# Side-chain replacements in a nanobody against the ARID domain of lysine-specific demethylase 5B

The starting design is a 116-residue nanobody (VHH) that finds no reliable placement on its target, the ARID domain of mouse lysine-specific demethylase 5B. All structures and binding outcomes here are computed, not measured.

Target sequence: TRVKLNFLDQIAKYWELQGSTLKIPHVERKILDLFQLNKLVAEEGGFAVVCKDRKWTKIATKMGFAPGKAVGSHIRGHYERILNPYNLFLS

Starting design: EVQLVESGGGLVQPGRSLTLSCAASGFTISTYMMGWYRQAPGKQRELVAAILGDVELYADSVKGRFTISRDNAKNSIYLQMNSLRPEDTALYYCAARDKRSRTMYWGQGTQVTVSS

Backbone model:
Amino acid sequence: TRVKLNFLDQIAKYWELQGSTLKIPHVERKILDLFQLNKLVAEEGGFAVVCKDRKWTKIATKMGFAPGKAVGSHIRGHYERILNPYNLFLS
Amino acid sequence: EVQLVESGGGLVQPGRSLTLSCAASGFTISTYMMGWYRQAPGKQRELVAAILGDVELYADSVKGRFTISRDNAKNSIYLQMNSLRPEDTALYYCAARDKRSRTMYWGQGTQVTVSS
């Protein structure tokens, strides 16, 4: 959608401003949907809340990944590396 | 010594324009991420616009109304603010970040007040 494309463009620009190139990771051989991930984390109350309430597996399931602790940890790591700095930069 | 000196703030009516300037000394802006942040009373400081090389990034609230620019010969950046609104009222800061160290340098700020 137009909103998703605008979001991805802003993330790519943010990382370019930081001297890096955005490389969208794969999780379980699927391209990680950064827009959906950012939206779901925001809906749960933000990164700190998701970590505190241990909801990374819930988010992974909502994104269509099979149940498992490893997938939740991988998604948390990608959020923390890619999206969290962007969201903090905006504030 | 790194210095950032903002100018161009003032009181203007809604719908009008202002241009902010930021003169940098002690470093060459072409290798830094340069930006404008603002802080309104009772709010957290927020990004307005940033520039590095040919890449520009804007807050959603100002996109289409504000334009950041850079003049490497004058070692300066600018913020053209069009169609100003009361909610744009804030203290505007120039900022510079070395992309390698991530150290942020800040100016003292210039006040922009948009009111009837």
């Amino acid at each position: 959608t137009r909103v998703k494309l605008n979001f991805l463009d802003q993330i790519a620009k943010y990382w370019e401003l930081q001297g890096s190139t955005l490389k969208i990771p794969h999780v379980e051989r699927k391209i990680l949907d950064l827009f959906q991930l950012n939206k779901l984390v925001a809906e749960e109350g933000g990164f700190a809340v998701v970590c505190k309430d241990r909801k990374w597996t819930k988010i992974a399931t909502k994104m269509g990944f099979a149940p498992g602790k490893a997938v939740g940890s991988h998604i948390r790591g990608h959020y923390e590396r890619i999206l969290n700095p962007y969201n903090l930069f905006l504030s | 010594e790194v210095q950032l000196v903002e100018s161009g703030g003032g009181l203007v009516q809604p719908g009008r324009s202002l241009t902010l300037s930021c003169a940098a000394s002690g470093f060459t802006i072409s290798t830094y991420m340069m930006g404008w942040y603002r802080q309104a009373p009772g709010k957290q400081r927020e990004l307005v616009a940033a520039i590095l090389g040919d890449v520009e990034l804007y807050a959603d609230s100002v996109k289409g109304r504000f334009t950041i620019s850079r003049d490497n010969a004058k070692n300066s950046i600018y913020l053209q603010m069009n169609s100003l609104r009361p909610e744009d009222t804030a203290l505007y800061y120039c900022a510079a970040r070395d992309k390698r160290s991530r150290t942020m340098y800040w100016g003292q700020g210039t006040q922009v007040t948009v009111s009837s």

Residues are numbered sequentially along each chain, not by an antibody scheme. Every replacement is in the binder.

## M33F

If M33F is introduced, the predicted verdict for binding is no change. Exchanging flexible methionine for an aromatic ring in CDR1 leaves the nanobody without a settled position, so there are no dependable contacts to compare. The starting design remains the running best.

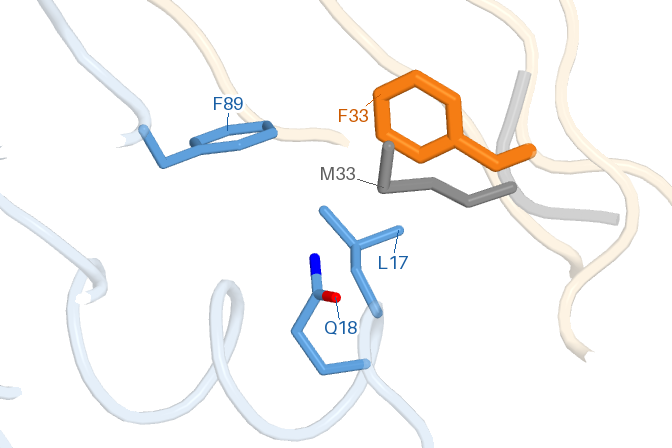
M33F near target Leu17, Gln18 and Phe89, with the old side chain gray, the new one orange and target residues blue. Throughout, dashed lines are the polar contacts of just the one model drawn; some don't hold up in repeat predictions, and the text doesn't count them.

## R97Y

The computed verdict on R97Y is improved binding. The nanobody now takes a defined position, although its new Tyr97, in CDR3, only grazes target Gln18. So light a contact suggests that removing the long, charged arginine may matter more than adding tyrosine. R97Y is carried forward.

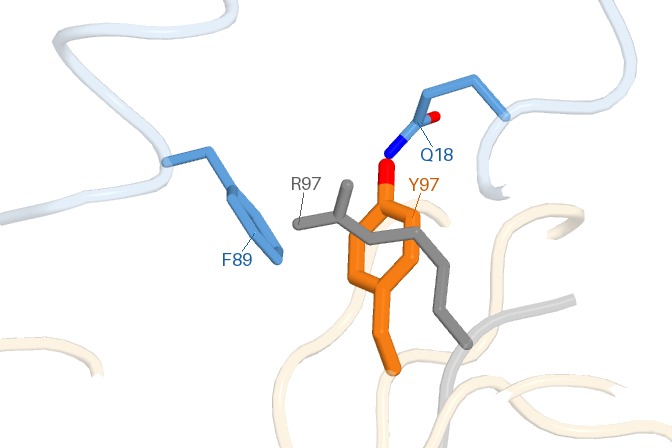
R97Y with target Gln18 and Phe89.

## M33I/L52G

Versus the running best, the M33I/L52G design is predicted to be by far the stronger binder. In CDR1, Ile33 keeps methionine's contacts with target Leu17 and Phe89 and adds target Gln18. In CDR2, Gly52 gives up most of leucine's contact with target Leu17. Binder Tyr37, Val55 and Met104 newly meet target Ser91, Lys13 and Phe89, respectively.

The nanobody seems to seat more fully, though this comparison alone cannot divide the credit. Both replacements are carried forward.

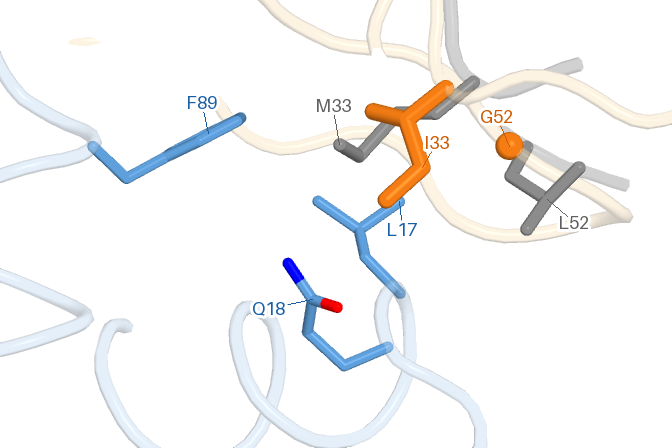
M33I/L52G with target Leu17, Gln18 and Phe89.

## E56W

If we introduce E56W, we expect steady binding. Glutamate and tryptophan at this CDR2 position both merely brush target Lys13, so the large ring apparently finds little to cover. Binder Val55 loses contact with target Lys13, and binder Lys63 its hydrogen bond to target Gln10, at no evident cost. The replacement is not kept.

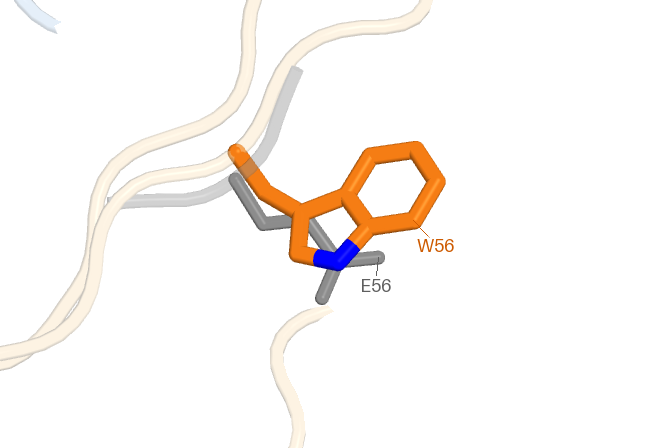
E56W, with no target residue near enough to be drawn.

## Y97F

Predicted affinity after Y97F stands level with that of the running best. Either ring only skims target Gln18, suggesting that the hydroxyl is dispensable. Binder Gln44 gains a hydrogen bond to target Ser91, while other contacts lapse, including that of binder Met104 with target Phe89. The binder keeps Tyr97.

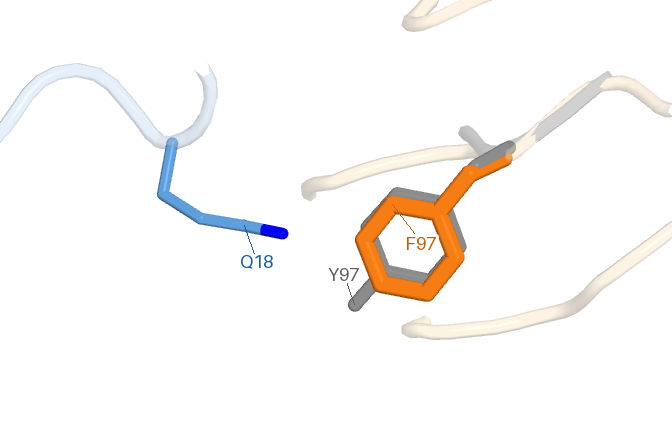
Y97F beside target Gln18.

## A50W

If A50W is introduced, the predicted result is severely impaired binding. Ala50 in CDR2 rests against target Phe89, as does the tryptophan. However, binder Ile33 loses that ring, and binder Tyr37 and Arg45 lose target Ser91. The bulky indole probably forces apart a close fit, and a new contact between binder Tyr97 and target Phe89 does not compensate.

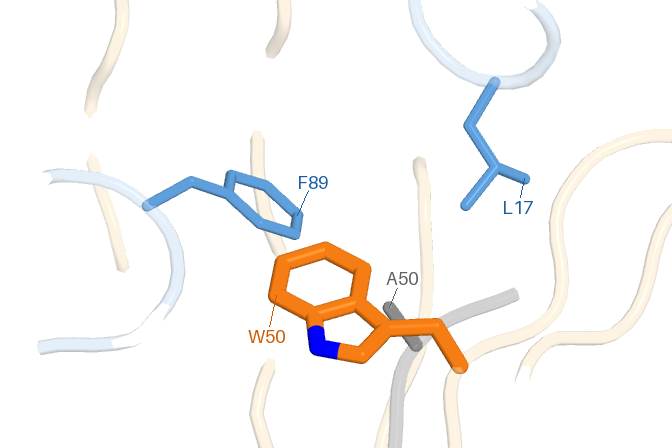
A50W with target Leu17 and Phe89.

## G52R

The modelled verdict on G52R is unchanged binding. Where glycine hardly reaches target Leu17, arginine lies against it and hydrogen-bonds to the backbone of target Glu16 and Leu17. Meanwhile, binder Val55 and Leu57 both lose target Lys13. The new bonds appear to be traded for existing packing, and the binder keeps Gly52.

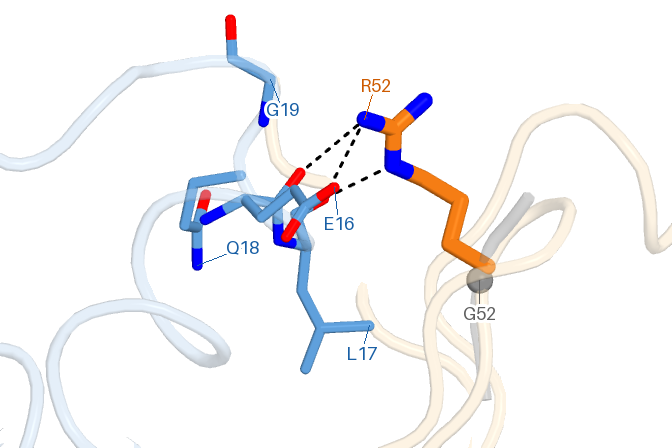
G52R with target Glu16, Leu17, Gln18 and Gly19.

## Y97T

Versus the running best, the Y97T design is predicted to bind equally well. A faint contact with target Gln18 gives way to a faint one with target Phe89. An aromatic ring thus seems unnecessary here, consistent with the earlier gain coming from the removal of arginine. The running best is unchanged.

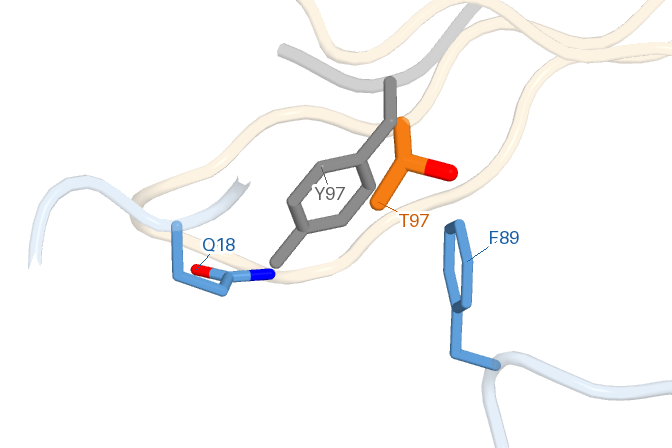
Y97T with target Gln18 and Phe89.

## K99M

If we introduce K99M, we expect much looser binding. Both side chains at this CDR3 position lie against target Gln18, so the local contacts do not explain the drop. Farther away, binder Asp60 and Lys63 lose their hydrogen bonds to target Asn6, and binder Val55 loses target Lys13. The lysine's charge may help orient the nanobody.

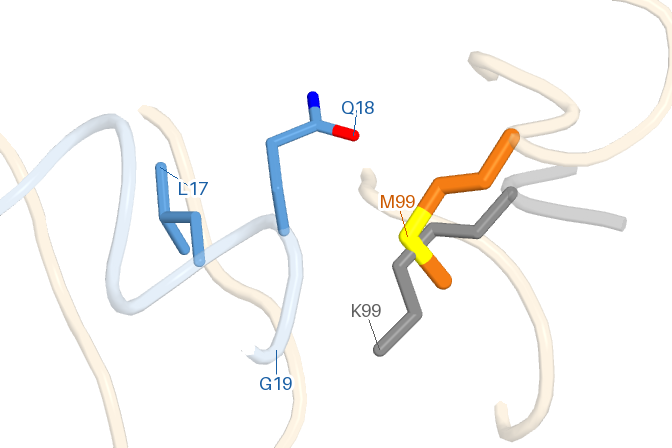
K99M with target Leu17, Gln18 and Gly19.

## V55S

Computed affinity after V55S stands below that of the running best. Val55 in CDR2 sits against Lys13, Glu16 and Leu17 of a target helix, and serine retains only the latter two. Binder Lys63 also ends up near the like charge of target Lys13. A small polar group probably covers the leucine and its neighbors' aliphatic stems less well than valine does.

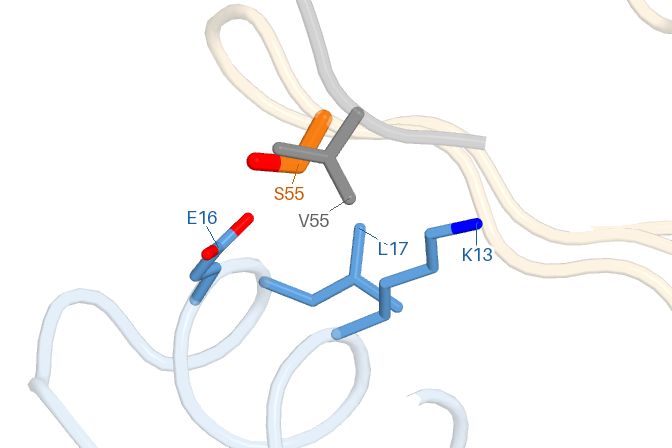
V55S with target Lys13, Glu16 and Leu17.

## A50F/V55K

If A50F/V55K is introduced, the predicted verdict is a large impairment. Binder Ala50 and Val55 ordinarily meet target Phe89 and the target helix around Leu17, respectively, but the new design cannot be placed reliably. Crowding by phenylalanine and repulsion between the new lysine and target Lys13 are both plausible, and their effects cannot be separated.

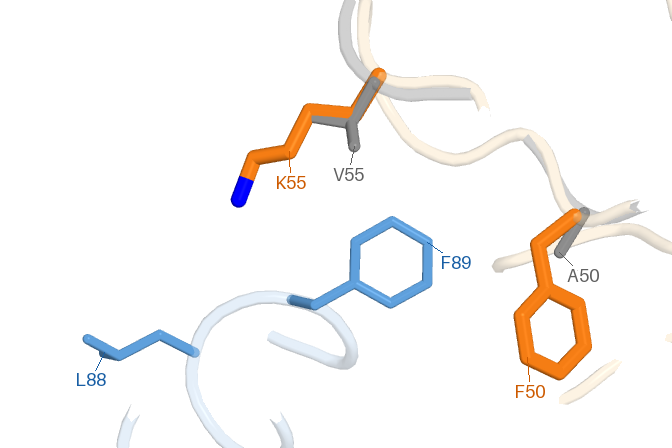
A50F/V55K with target Leu88 and Phe89, the old binder laid onto the new pose.

## G52M

The computed verdict on G52M is unchanged binding. Methionine makes fuller contact with target Leu17 than glycine does, but binder Val55 and Leu57 again let go of target Lys13. As with arginine, a long, flexible side chain seems to be accommodated without net benefit. The replacement is not kept.

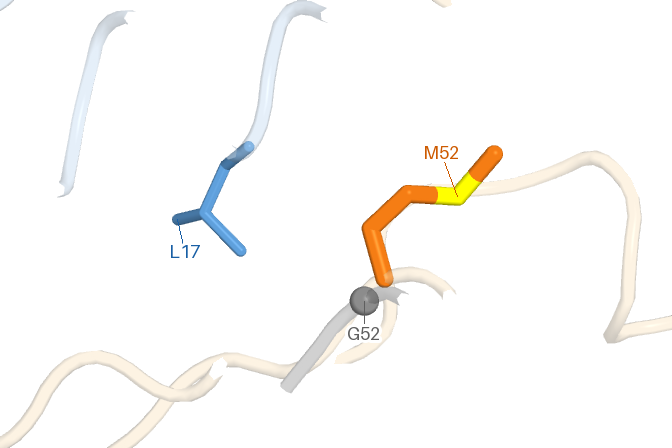
G52M beside target Leu17.

## V55E/L57E

Versus the running best, the V55E/L57E design is predicted to be much the weaker binder. The original CDR2 pair together covers target Gln10, Lys13, Tyr14, Glu16 and Leu17, whereas the glutamate pair yields no dependable complex. Burying carboxylates on this surface probably costs more than any attraction to target Lys13 returns, though neither replacement can be blamed alone.

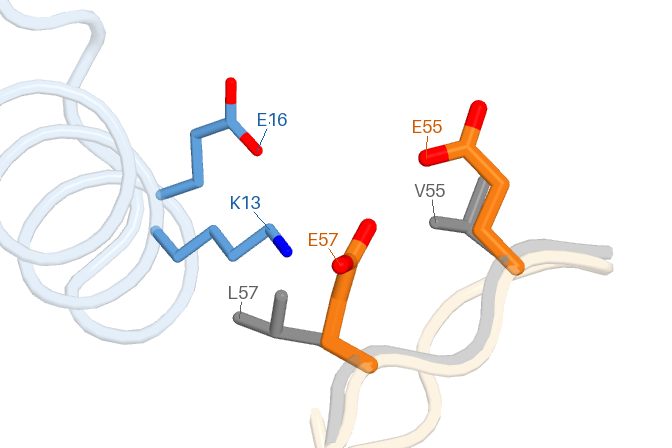
V55E/L57E with target Lys13 and Glu16, the old binder superposed on the new pose.

## Y97F/T103K

If we introduce Y97F/T103K, we expect binding to hold steady. Binder Phe97, like tyrosine, scarcely meets target Gln18, and position 103 in CDR3 makes no lasting target contact as threonine or lysine. Both replacements appear peripheral to the interface, and neither is carried forward.

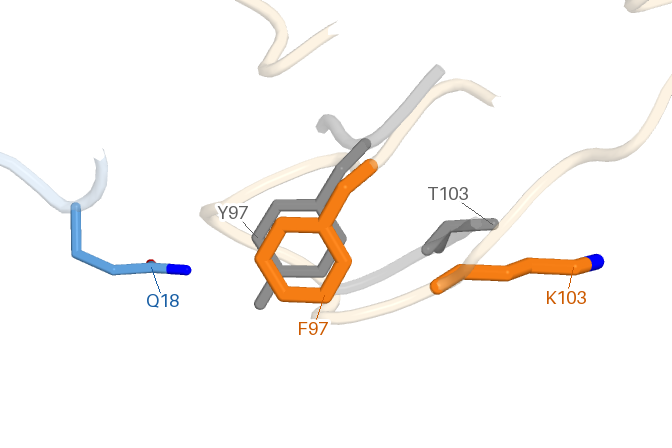
Y97F/T103K with target Gln18.

## L57V

Modelled affinity after L57V stands far below that of the running best. Binder Leu57 spans target Gln10, Lys13, Tyr14 and Leu17, across successive helical turns. Valine, one carbon shorter, misses target Gln10 and Tyr14. Binder Ile33 also loses target Phe89, and binder Tyr37 and Arg45 lose target Ser91. The position appears to need reach and shape as well as hydrophobicity.

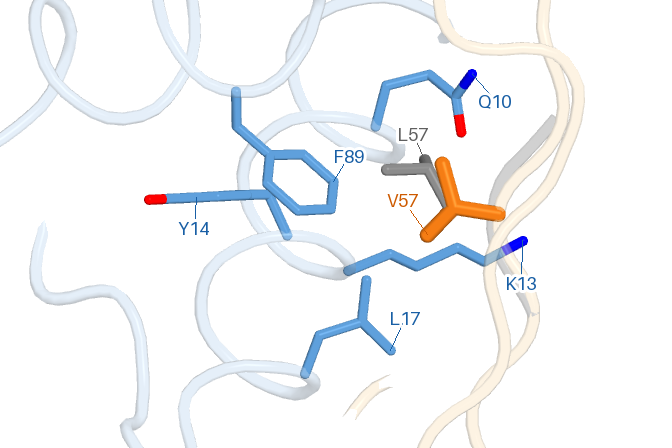
L57V with target Gln10, Lys13, Tyr14, Leu17 and Phe89.

## G52L

If G52L is introduced, the predicted result is a slight impairment. The restored leucine presses on target Leu17, while binder Val55 and Leu57 lose target Lys13. Arginine and methionine make that trade without penalty, so leucine's branching may be harder to accommodate. Because this design undoes only L52G, its small loss implies that M33I supplies most of their joint gain.

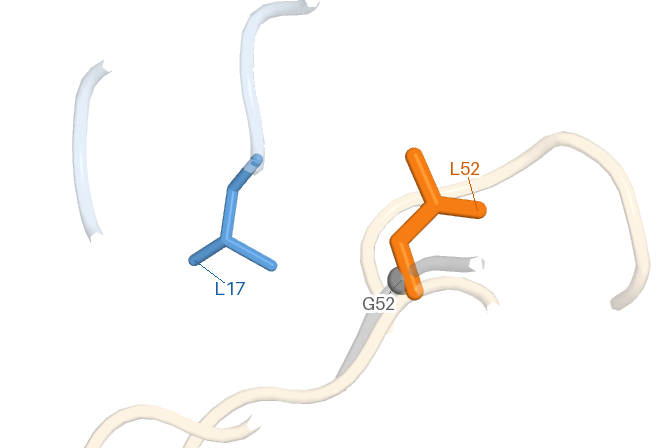
G52L beside target Leu17.

## V55R/E56T

The predicted verdict on V55R/E56T is reduced binding. Binder Arg55 keeps valine's contacts with target Glu16 and Leu17 but not target Lys13, and position 56 stays marginal. Binder Asp60 and Lys63 lose their hydrogen bonds to target Asn6, and that lysine approaches target Lys13. Both replacements make CDR2 more positive, which may suit this patch poorly.

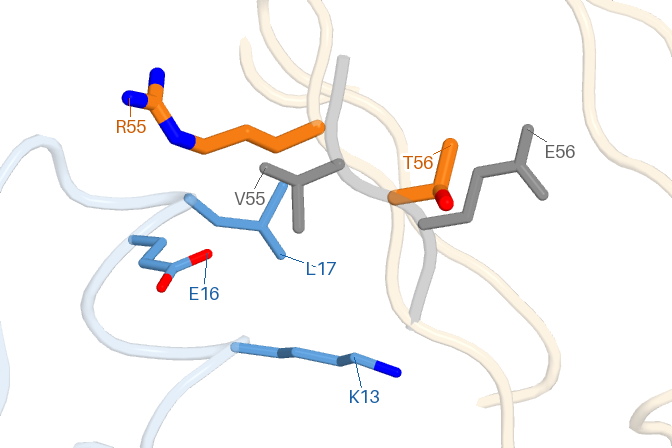
V55R/E56T with target Lys13, Glu16 and Leu17.

## I33M/S101T

Versus the running best, the I33M/S101T design is expected to bind far more weakly. Binder Met33 retains target Leu17 and Phe89 but loses target Gln18, and binder Tyr37 and Arg45 release target Ser91. Position 101 in CDR3 has no persistent contact in either form. The loss of isoleucine is therefore the likelier cause, although this pair does not isolate it.

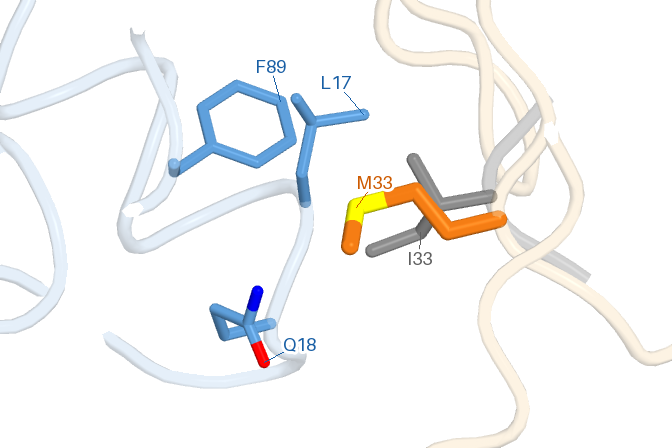
I33M with target Leu17, Gln18 and Phe89.

## M104R

If we introduce M104R, we expect slightly tighter binding. Met104 in CDR3 leans on target Phe89, whereas arginine hydrogen-bonds to that residue's backbone. Carbonyls near the end of a helix often lack partners, which may explain the modest advantage of a long hydrogen-bond donor. M104R is carried forward.

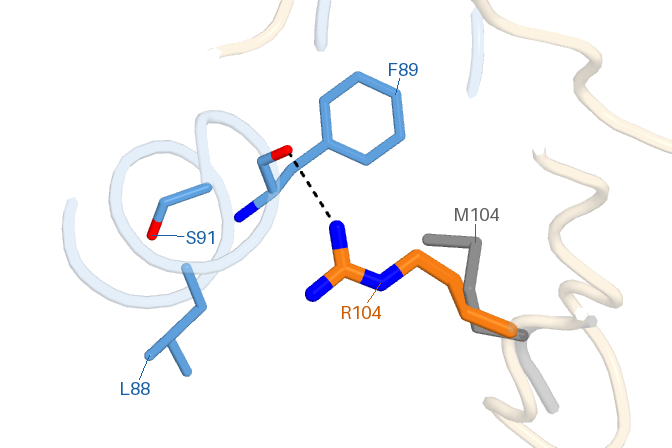
M104R with target Leu88, Phe89 and Ser91.

## M33I/L52G/R97Y/M104R

The best design overall combines these replacements. It has a confidently modelled interface and is predicted to bind far better than the starting design.

Final design: EVQLVESGGGLVQPGRSLTLSCAASGFTISTYIMGWYRQAPGKQRELVAAIGGDVELYADSVKGRFTISRDNAKNSIYLQMNSLRPEDTALYYCAAYDKRSRTRYWGQGTQVTVSS

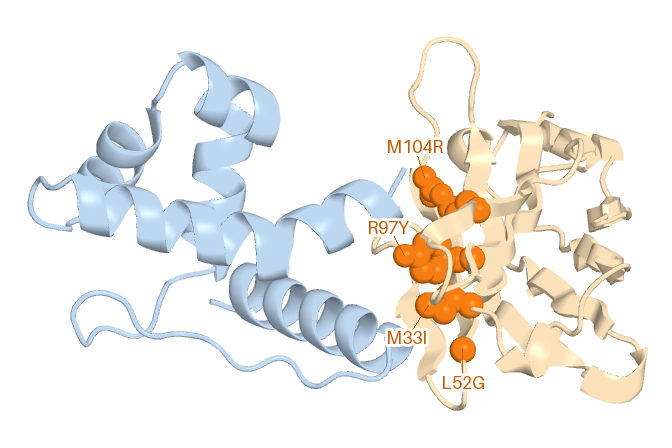
The final complex, with the target pale blue, the binder pale orange and side chains that differ from the start as orange spheres.

The predictions favor a binder that covers target Leu17, Phe89 and their surroundings with closely fitted aliphatic side chains. These are isoleucine at 33 to bridge target Leu17, Gln18 and Phe89, a small alanine at 50 against target Phe89, and valine at 55 and leucine at 57 along the helix bearing target Lys13.

Polar contacts border this core. Binder Tyr37 and Arg104 hydrogen-bond to the backbone of target Phe89, and binder Arg45 to that of target Ser91, while binder Leu47 packs alongside and pairs its backbone with that of target Leu90. Binder Tyr58, Asp60 and Lys63 between them engage target Asn6 and Gln10. Of these positions, only 104 is tested by replacement. Beside target Gln18, the predictions strongly favor lysine over methionine at binder position 99.

Binder positions 52, 56 and 97 are more permissive, although arginine at 97 is disfavored, as is leucine at 52 to a slight degree. The predictions argue against bulk at 50, a shorter side chain at 57, polar or charged residues in the 55/57 pair, and probably methionine at 33.